# Design review: an antibody Fv against a bacterial pyridoxamine 5'-phosphate oxidase family protein

The starting design is an antibody Fv set against strands and an adjoining helix of a bacterial pyridoxamine 5'-phosphate oxidase family protein. All structures and outcomes here are computed, and none comes from an experiment.

Target sequence: MTDTEEWRLVIKLLKEQAFGVLGTNHKGHAYASLVAFAATADVCFIYFATTRATRKYLNLAADDQVALLVDNRADQAPALYEAAAVTAYGTAKEVAAAEHAEVLQSYLARHPQLKTFVSSPTTAIFRIEVECYHLVQRFQNVTEFRMNR

Starting design: VH: DVQLQESGPSLVKPSQTLSLTCSVTGDSSGIIRLSWIRKFPGNRLEYMGYVTIFGNTYYNPSLKSRISITRDTSKNQYYLDLNSVTTEDTATYYCANSTLEYWGQGTLVTVSA VL: DIVLTQSPATLSVTPGNSVSLSCRASQSVGLYLHWYQQKSHESPRLLIKAASMLLSGIPSRFSGSGSGTDFTLSINSVETEDFGMYFCQQSYTRSITFGGGTKLEIK

Predicted starting complex, target first:
Amino acid sequence: MTDTEEWRLVIKLLKEQAFGVLGTNHKGHAYASLVAFAATADVCFIYFATTRATRKYLNLAADDQVALLVDNRADQAPALYEAAAVTAYGTAKEVAAAEHAEVLQSYLARHPQLKTFVSSPTTAIFRIEVECYHLVQRFQNVTEFRMNR
Amino acid sequence: DVQLQESGPSLVKPSQTLSLTCSVTGDSSGIIRLSWIRKFPGNRLEYMGYVTIFGNTYYNPSLKSRISITRDTSKNQYYLDLNSVTTEDTATYYCANSTLEYWGQGTLVTVSA
Amino acid sequence: DIVLTQSPATLSVTPGNSVSLSCRASQSVGLYLHWYQQKSHESPRLLIKAASMLLSGIPSRFSGSGSGTDFTLSINSVETEDFGMYFCQQSYTRSITFGGGTKLEIK
Repeated sequence: MTDTEEWRLVIKLLKEQAFGVLGTNHKGHAYASLVAFAATADVCFIYFATTRATRKYLNLAADDQVALLVDNRADQAPALYEAAAVTAYGTAKEVAAAEHAEVLQSYLARHPQLKTFVSSPTTAIFRIEVECYHLVQRFQNVTEFRMNR
Repeated sequence: DVQLQESGPSLVKPSQTLSLTCSVTGDSSGIIRLSWIRKFPGNRLEYMGYVTIFGNTYYNPSLKSRISITRDTSKNQYYLDLNSVTTEDTATYYCANSTLEYWGQGTLVTVSA
Repeated sequence: DIVLTQSPATLSVTPGNSVSLSCRASQSVGLYLHWYQQKSHESPRLLIKAASMLLSGIPSRFSGSGSGTDFTLSINSVETEDFGMYFCQQSYTRSITFGGGTKLEIK
């Protein structure tokens, strides 16, 4: 990625915000939910945790296409022209058992208060492989960043 | 539902470029990735790669410097180019959607002098 | 690449009997293992998604099980239209791979 002001803002949003809106689908029907996320330093991957609720868990296994929206509203109402949001588009897969301990350690470094939740056998950790970021800033300015992992 | 159809030449000479088109009709608004797969004589399937609606590509490392997958969203068409073909590239070529649920009918391409 | 090994290579069965087809992955693919049927001169047909999710329109005599590295496709009371090739496919990585196939043929 070219180091631009816009790219640095994408990184800043992903490092500073704790929650995002995860968009998923089931047979084309849109679903949205709030998730606590953690991005890798290179922002190629984003982790989130969710329960093994039967429909949602199986639906993600069957159709792994997702979007994650992250904005700066948690910074207590920035001015409209200072508002920024980034959407990550990609695919989400459950983290395999062999990788789980390393991923869990990284995730809990970001979200230490979620230890009980993510340690439960009813909780699955998912990894989003990000294909693209769309940054919206100053209300209408859209910038696209394709990931070339 | 979506419908996919492969088209292109059935015969290509060695060393030339194999070029195929996948035409998408029906509910194409839901296609995030378009994949190409081929089936060799003897029933071996090989995943070739994909292109996304964002232009990101993945190519099978076995094909890496020879393959190009592109799209023209205005025509709802996706293209496969495979350079420097040999007789080992003789296969039936398929395009498929993101989840590999919908496949085209396939097109047999023979590479011979 | 994740290698998928299908066994047996050929399975001969009398219609009405039940069969099981095996797919073993060289490393864990979680639930991201899918089953296809392909008959002569046809495109692959997805039967089972995510190890055990039967697609709409697929007869209930088909079922899938397994996770991680060992997966099974079962056909209860095989019918004559079931003969053909069966492939497993993993989607855990973007380096998607297919098994070598099992040919189901009449005994």

Binder residues carry H: or L: for the heavy or light chain, and target residues have no prefix. Numbering is sequential along each chain.

CDR-H2 lies on the strands, where H:Phe54 rests against Tyr89 and Cys132 and hydrogen-bonds through its backbone to Arg146, while H:Asn56 bonds to the backbone of Glu131 and Met147. In CDR-H1, H:Ile32 meets Gln65 and H:Arg33 forms a salt bridge with Asp64.

The light chain covers the helix, with L:Leu31 on Tyr57, L:Ala50 on Ala61, L:Lys49 on Ala62, and L:Met53 across Leu58 and Ala62. L:Tyr32 lies against Ala61 and Lys93 and hydrogen-bonds to the Glu94 backbone. In CDR-L3, the L:Ser91 backbone bonds to Lys93, L:Tyr92 bonds to Glu99 and Arg127, and L:Arg94 sits near the like charge of Arg149.

## H:Phe54Asp

H:Phe54Asp is computed to be strongly unfavorable. The phenylalanine ring covers Tyr89 and Cys132, whereas the aspartate candidate cannot be placed reliably on the target. A short, charged side chain probably loses that nonpolar packing and is costly to remove from water. The starting design remains the running best.

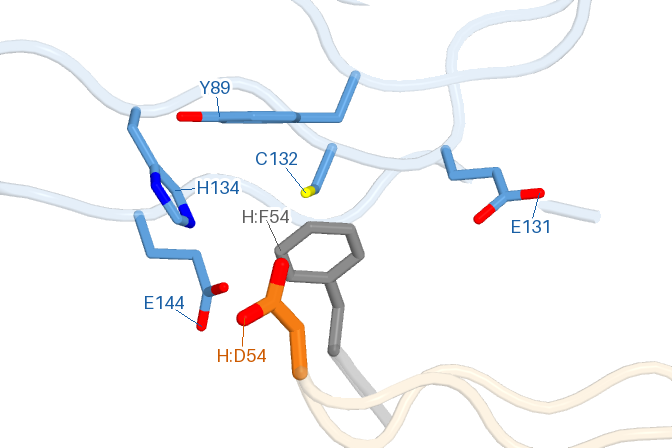
H:Phe54Asp beside Tyr89, Cys132 and His134, with the old side chain in gray, the new one in orange and target residues in blue. Only one of the repeated predictions is pictured each time, with dashes for its possible hydrogen bonds; a bond that most other predictions lack is treated as absent in the text.

## L:Met53Leu, L:Leu55Val and L:Thr93Glu

Together, L:Met53Leu, L:Leu55Val and L:Thr93Glu leave predicted binding about the same. The shorter leucine only grazes Leu58 and Ala62, which methionine lies against, and the other positions make no lasting contact before or after. Hydrogen bonds appear from H:Ser98 to Gln65 and from L:Tyr92 to the Glu94 backbone, but bring no net gain. The substitutions are not kept.

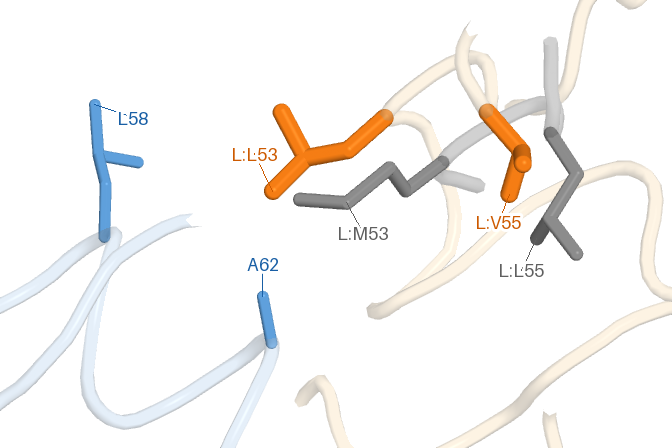
L:Met53Leu and L:Leu55Val, shown with the target's Leu58 and Ala62.

## H:Ile32Asn, H:Ser98Asn and L:Ser52Met

The candidate carrying H:Ile32Asn, H:Ser98Asn and L:Ser52Met is a better predicted binder and becomes the running best. H:Asn32 rests on Gln65 as isoleucine does, H:Asn98 brushes it as serine does, and neither residue at L:52 engages the target steadily. An amide may suit the polar Gln65 better than a hydrocarbon, but no substitution can be credited alone. L:Tyr92 gains a bond to the Glu94 backbone, as it does in the previous, neutral candidate, so the contacts do not clearly explain the improvement.

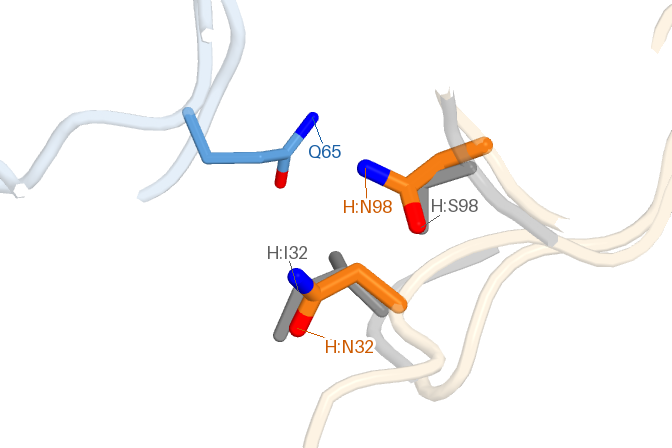
H:Ile32Asn and H:Ser98Asn, shown with the target's Gln65.

## L:Tyr32Gln, L:Ala50Leu and L:Arg94Leu

With L:Tyr32Gln, L:Ala50Leu and L:Arg94Leu, the modelled interface deteriorates sharply. In the running best, L:Tyr32 spans Ala61 and Lys93, L:Ala50 fits against Ala61 and Ala62, and L:Arg94 now pairs with Glu129. The candidate has no dependable pose and is dropped. Losing the ring, crowding the helix or removing the salt bridge could each be responsible.

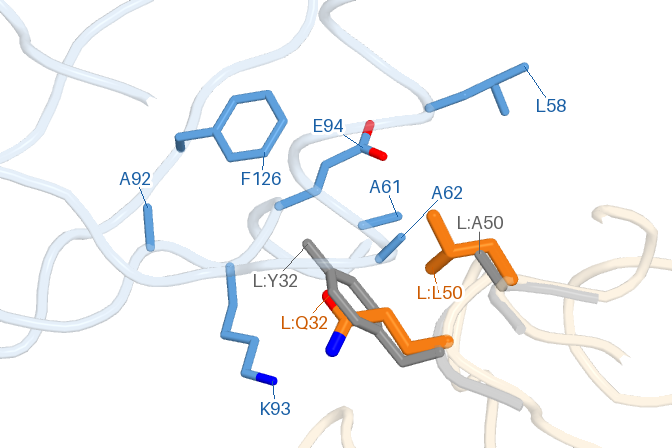
L:Tyr32Gln and L:Ala50Leu laid onto the earlier design's pose, near Ala61, Ala62, Lys93 and Glu94.

## L:Tyr92Phe

L:Tyr92Phe gives a far poorer predicted binder. Tyrosine lies against Ala96 and hydrogen-bonds to the backbone of Glu94 and Ala96, while phenylalanine keeps only the packing. The hydroxyl therefore appears to anchor this loop to the target's main chain. Farther away, H:Asn56 loses its bond to the Glu131 backbone and its contact with Arg146. New contacts from H:Thr52 to Glu131 and L:Met53 to His26 do not compensate, and tyrosine stays.

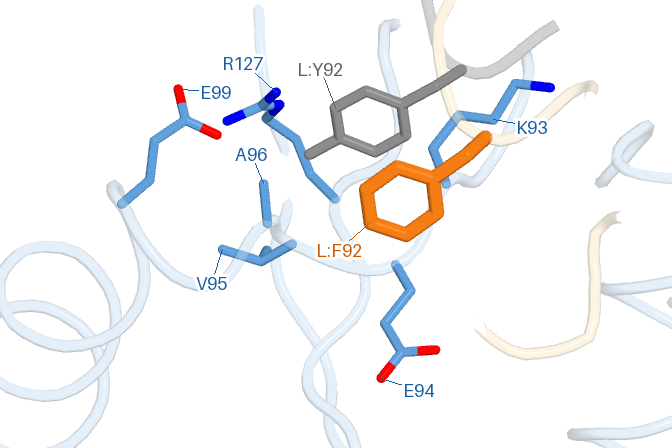
L:Tyr92Phe beside the target segment from Lys93 to Ala96, with Glu99 and Arg127.

## L:Ser91Gly

L:Ser91Gly is computed to be neutral. This position bonds to Lys93 through its backbone, and glycine preserves that bond, which suggests that the serine side chain contributes little. The running best keeps serine.

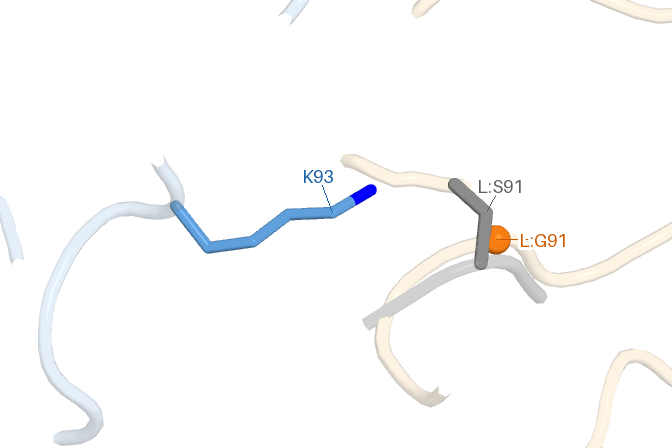
L:Ser91Gly next to the target's Lys93.

## L:Gly30Lys

With L:Gly30Lys, the modelled interface improves. Glycine has no consistent contact with the target, whereas lysine lies along Glu94 and forms a salt bridge with it. The gain plausibly comes from giving CDR-L1 a side chain that reaches Glu94, although this candidate cannot separate packing from charge. H:Asn56 loses its contact with Arg146, but L:Lys30 is carried forward into the running best.

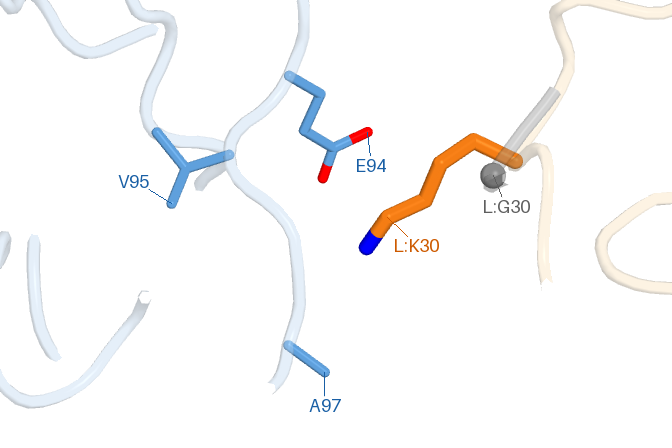
L:Gly30Lys with the target's Glu94, Val95 and Ala97.

## L:Tyr92Ala

L:Tyr92Ala is computed to be highly unfavorable and is discarded. Alanine retains neither the bonds to the Glu94 and Ala96 backbone nor the packing against Ala96, and L:Tyr32 also loses its contact with Lys93. H:Thr52 and H:Asn56 gain hydrogen bonds to Glu131 without offsetting the damage. As with phenylalanine, the likely cause is loss of the hydroxyl's hold on the target backbone.

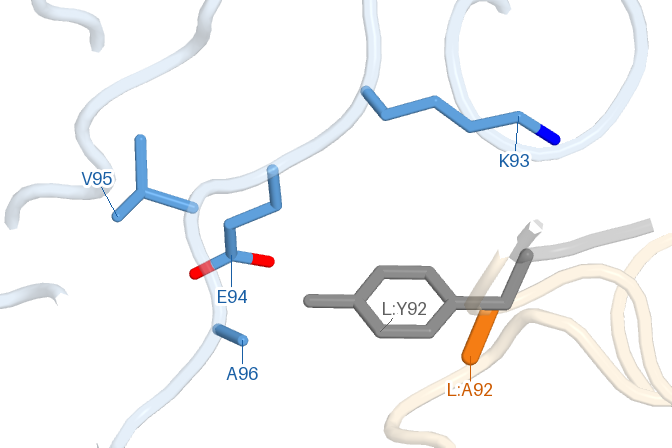
L:Tyr92Ala alongside Lys93, Glu94, Val95 and Ala96.

## H:Phe54Lys, L:Lys30Asn and L:Lys49Val

Combining H:Phe54Lys, L:Lys30Asn and L:Lys49Val yields a much poorer predicted binder. The substitutions replace the ring on Tyr89 and Cys132, the lysine paired with Glu94 and the framework residue on Ala62, and no trustworthy pose emerges. Given the aspartate result, a charge in place of H:Phe54 is a reasonable suspect, though its effect is not isolated here. The running best stands.

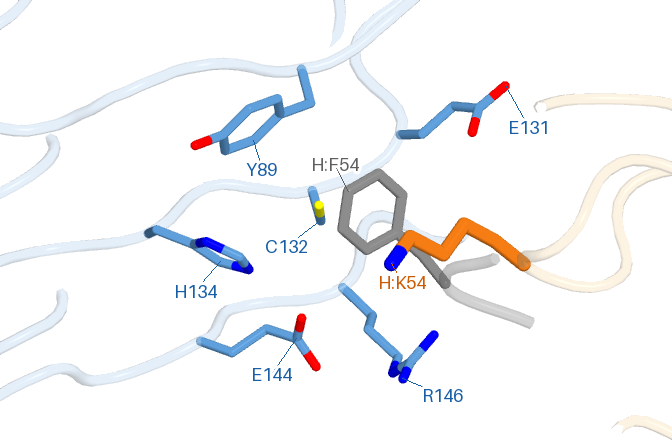
H:Phe54Lys among Tyr89, Cys132, His134 and Arg146.

## L:Met53Leu

On its own, L:Met53Leu makes no appreciable difference to predicted binding. Methionine rests on Ala62, and leucine only skims it. This agrees with the earlier candidate containing the same substitution and suggests that close packing here matters little. Methionine is retained.

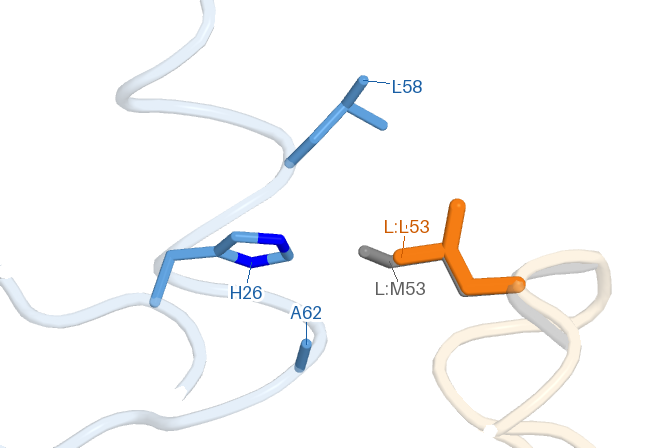
L:Met53Leu with the target's His26, Leu58 and Ala62.

## H:Phe54Ile, H:Asn98Arg and L:Ala50Glu

When H:Phe54Ile, H:Asn98Arg and L:Ala50Glu are made together, the modelled interface deteriorates severely. The candidate's placement is too uncertain to assign new contacts. Isoleucine is nonpolar but offers Tyr89 and Cys132 no flat ring, arginine adds bulk where asparagine lightly meets Asp63 and Gln65, and glutamate would bring a charge against Ala61 and Ala62. Any of these might cause the loss, and none is kept.

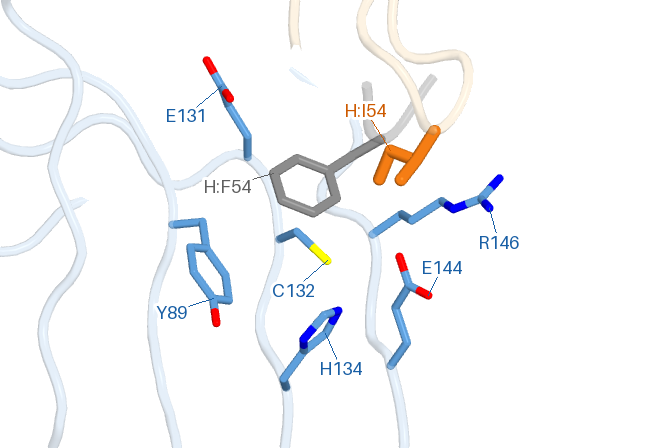
H:Phe54Ile laid onto the earlier design's pose, near Tyr89, Cys132 and His134.

## H:Thr52Ala, L:Tyr32Leu and L:Ser91Thr

The set H:Thr52Ala, L:Tyr32Leu and L:Ser91Thr is computed to be very unfavorable, and the running best is unchanged. The candidate finds no convincing pose. Beforehand, H:Thr52 only brushes Glu131 and L:Ser91 bonds through its backbone, while L:Tyr32 both contacts Ala61 and Lys93 and bonds to the Glu94 backbone. Losing the tyrosine is thus the most plausible cause, although a branched threonine could also crowd CDR-L3.

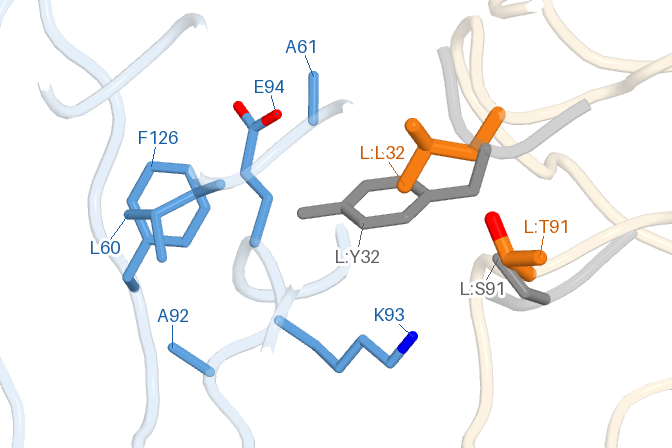
L:Tyr32Leu and L:Ser91Thr near Ala61, Lys93, Glu94 and Phe126.

## L:Lys30Leu

L:Lys30Leu gives a predicted binder on a par with the running best. Leucine still lies against Glu94 but cannot form the salt bridge. Elsewhere, H:Asn56 regains contact with Arg146 and H:Thr99 loses contact with Asp63. The charge appears dispensable, so lysine's advantage over glycine may come from packing or from a less flexible loop. Lysine stays in place.

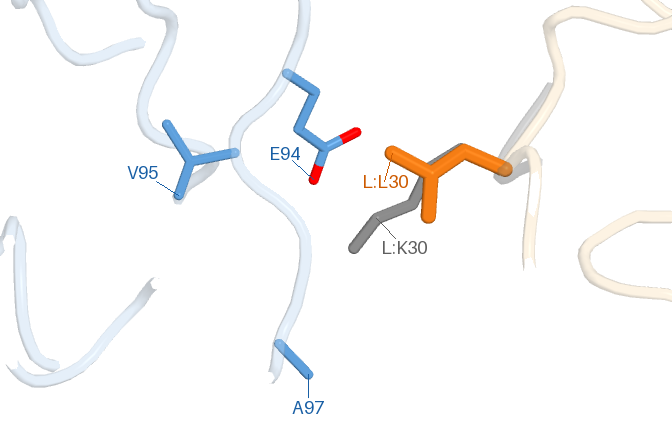
L:Lys30Leu with the target's Glu94, Val95 and Ala97.

## L:His34Ser, L:Ser91Ala and L:Tyr92Phe

The candidate with L:His34Ser, L:Ser91Ala and L:Tyr92Phe is a poorer predicted binder and is set aside. L:Ser34 gives up histidine's faint contact with Ala61, and L:Ala91 keeps the backbone bond to Lys93. L:Phe92 lies against Glu94 and Ala96 without tyrosine's hydrogen bonds, and H:Asn56 again loses its bond to the Glu131 backbone. The missing hydroxyl fits the decline, though the contacts leave it unclear why this is milder than with L:Tyr92Phe alone.

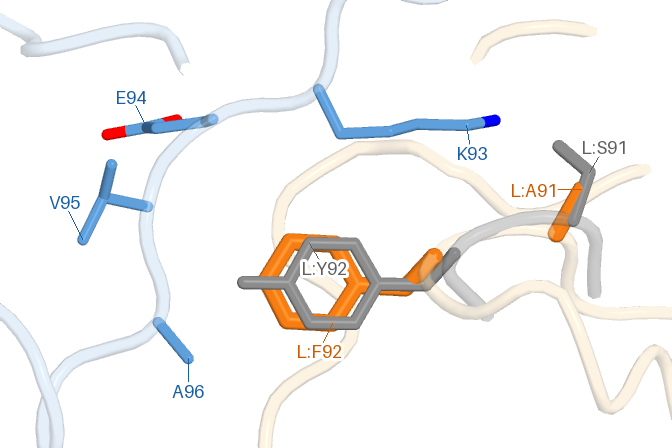
L:Tyr92Phe and L:Ser91Ala beside the target segment from Lys93 to Ala96.

## L:Leu31Ile

After L:Leu31Ile, predicted binding is essentially unchanged. Isoleucine keeps leucine's contact with Tyr57 and also reaches Leu58 and Ala61, while H:Asn98 gains a hydrogen bond to Asp63. Either aliphatic side chain seems to serve on this helix, and the added contacts bring no evident benefit. The running best keeps leucine.

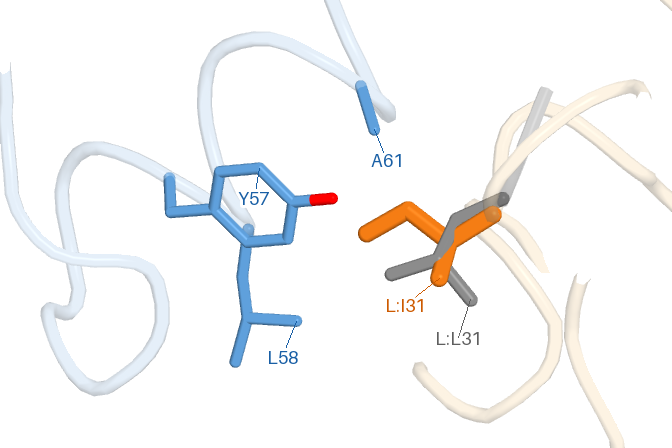
L:Leu31Ile with the target's Tyr57, Leu58 and Ala61.

## H:Thr52Arg

H:Thr52Arg is computed to be unfavorable. Threonine hardly reaches Glu131, whereas arginine lies against it and forms a salt bridge, and H:Phe54 gains contact with His134. These contacts do not account for the decline. Desolvating and ordering a long, charged side chain may cost more than the ion pair returns. Threonine is retained.

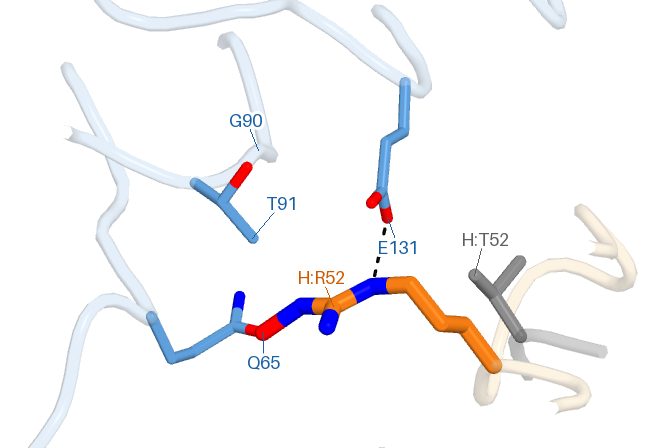
H:Thr52Arg among Gln65, Gly90, Thr91 and Glu131.

## H:Phe54His, L:Tyr32Asp and L:Lys49Thr

With H:Phe54His, L:Tyr32Asp and L:Lys49Thr, the modelled interface deteriorates greatly. The candidate has no reliable placement and is not carried forward. Histidine is a more polar partner for Tyr89 and Cys132, aspartate lacks the ring that spans Ala61 and Lys93, and threonine shortens the side chain on Ala62. Packing probably suffers on both chains, but the effects cannot be separated.

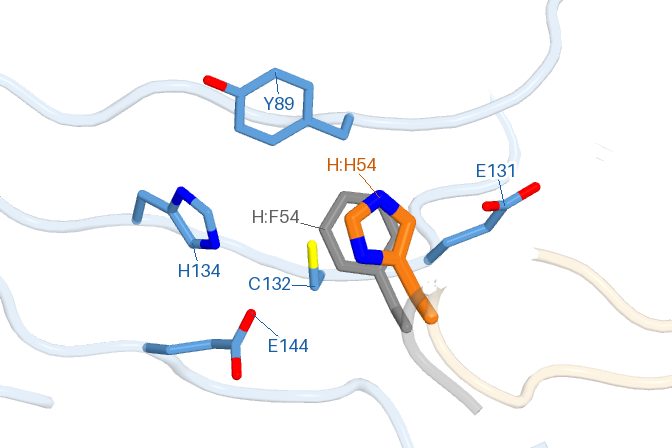
H:Phe54His among Tyr89, Glu131, Cys132 and His134.

## The final design

The best design overall carries H:Ile32Asn, H:Ser98Asn, L:Ser52Met and L:Gly30Lys. It is a far better predicted binder than the start, and its interface is modelled with moderate confidence.

Final design: VH: DVQLQESGPSLVKPSQTLSLTCSVTGDSSGINRLSWIRKFPGNRLEYMGYVTIFGNTYYNPSLKSRISITRDTSKNQYYLDLNSVTTEDTATYYCANNTLEYWGQGTLVTVSA VL: DIVLTQSPATLSVTPGNSVSLSCRASQSVKLYLHWYQQKSHESPRLLIKAAMMLLSGIPSRFSGSGSGTDFTLSINSVETEDFGMYFCQQSYTRSITFGGGTKLEIK

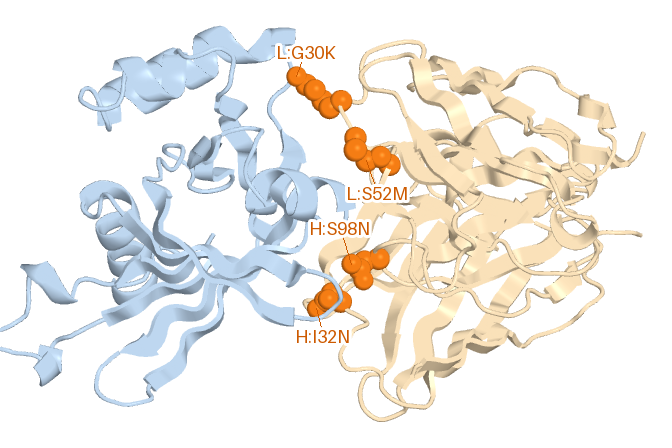
The whole final complex, with the target in pale blue, the binder in pale orange and side chains that differ from the start as orange spheres.

## What this target wants from a binder

The predictions favor aromatic anchors on both chains. The clearest is tyrosine at L:92, bonded to the backbone of Glu94 and Ala96, where neither phenylalanine nor alanine can stand in. They also favor phenylalanine at H:54, over Tyr89 and Cys132. Every candidate replacing it is a far poorer predicted binder, though only aspartate is tested alone. Tyrosine at L:32, between Ala61 and Lys93, looks similarly important, but that evidence comes entirely from combined substitutions.

Around these anchors, the predictions favor a side chain at L:30 that reaches Glu94, with lysine and leucine about equal. Asparagines at H:32 and H:98, near Gln65, and methionine at L:52 are supported only as a group. The final model also pairs H:Arg33 with Glu131 and L:Arg94 with Glu129, and bonds H:Asn56 to the backbone of Glu131 and Met147, though none is varied alone. There is room for isoleucine at L:31, leucine at L:53 and glycine at L:91.

The predictions argue against removing the L:Tyr92 hydroxyl, putting a charge at H:54, placing arginine at H:52 and, more tentatively, enlarging L:Ala50 against the helix. On this surface, they favor preserving the aromatic packing and the bonds to the target's backbone over adding salt bridges.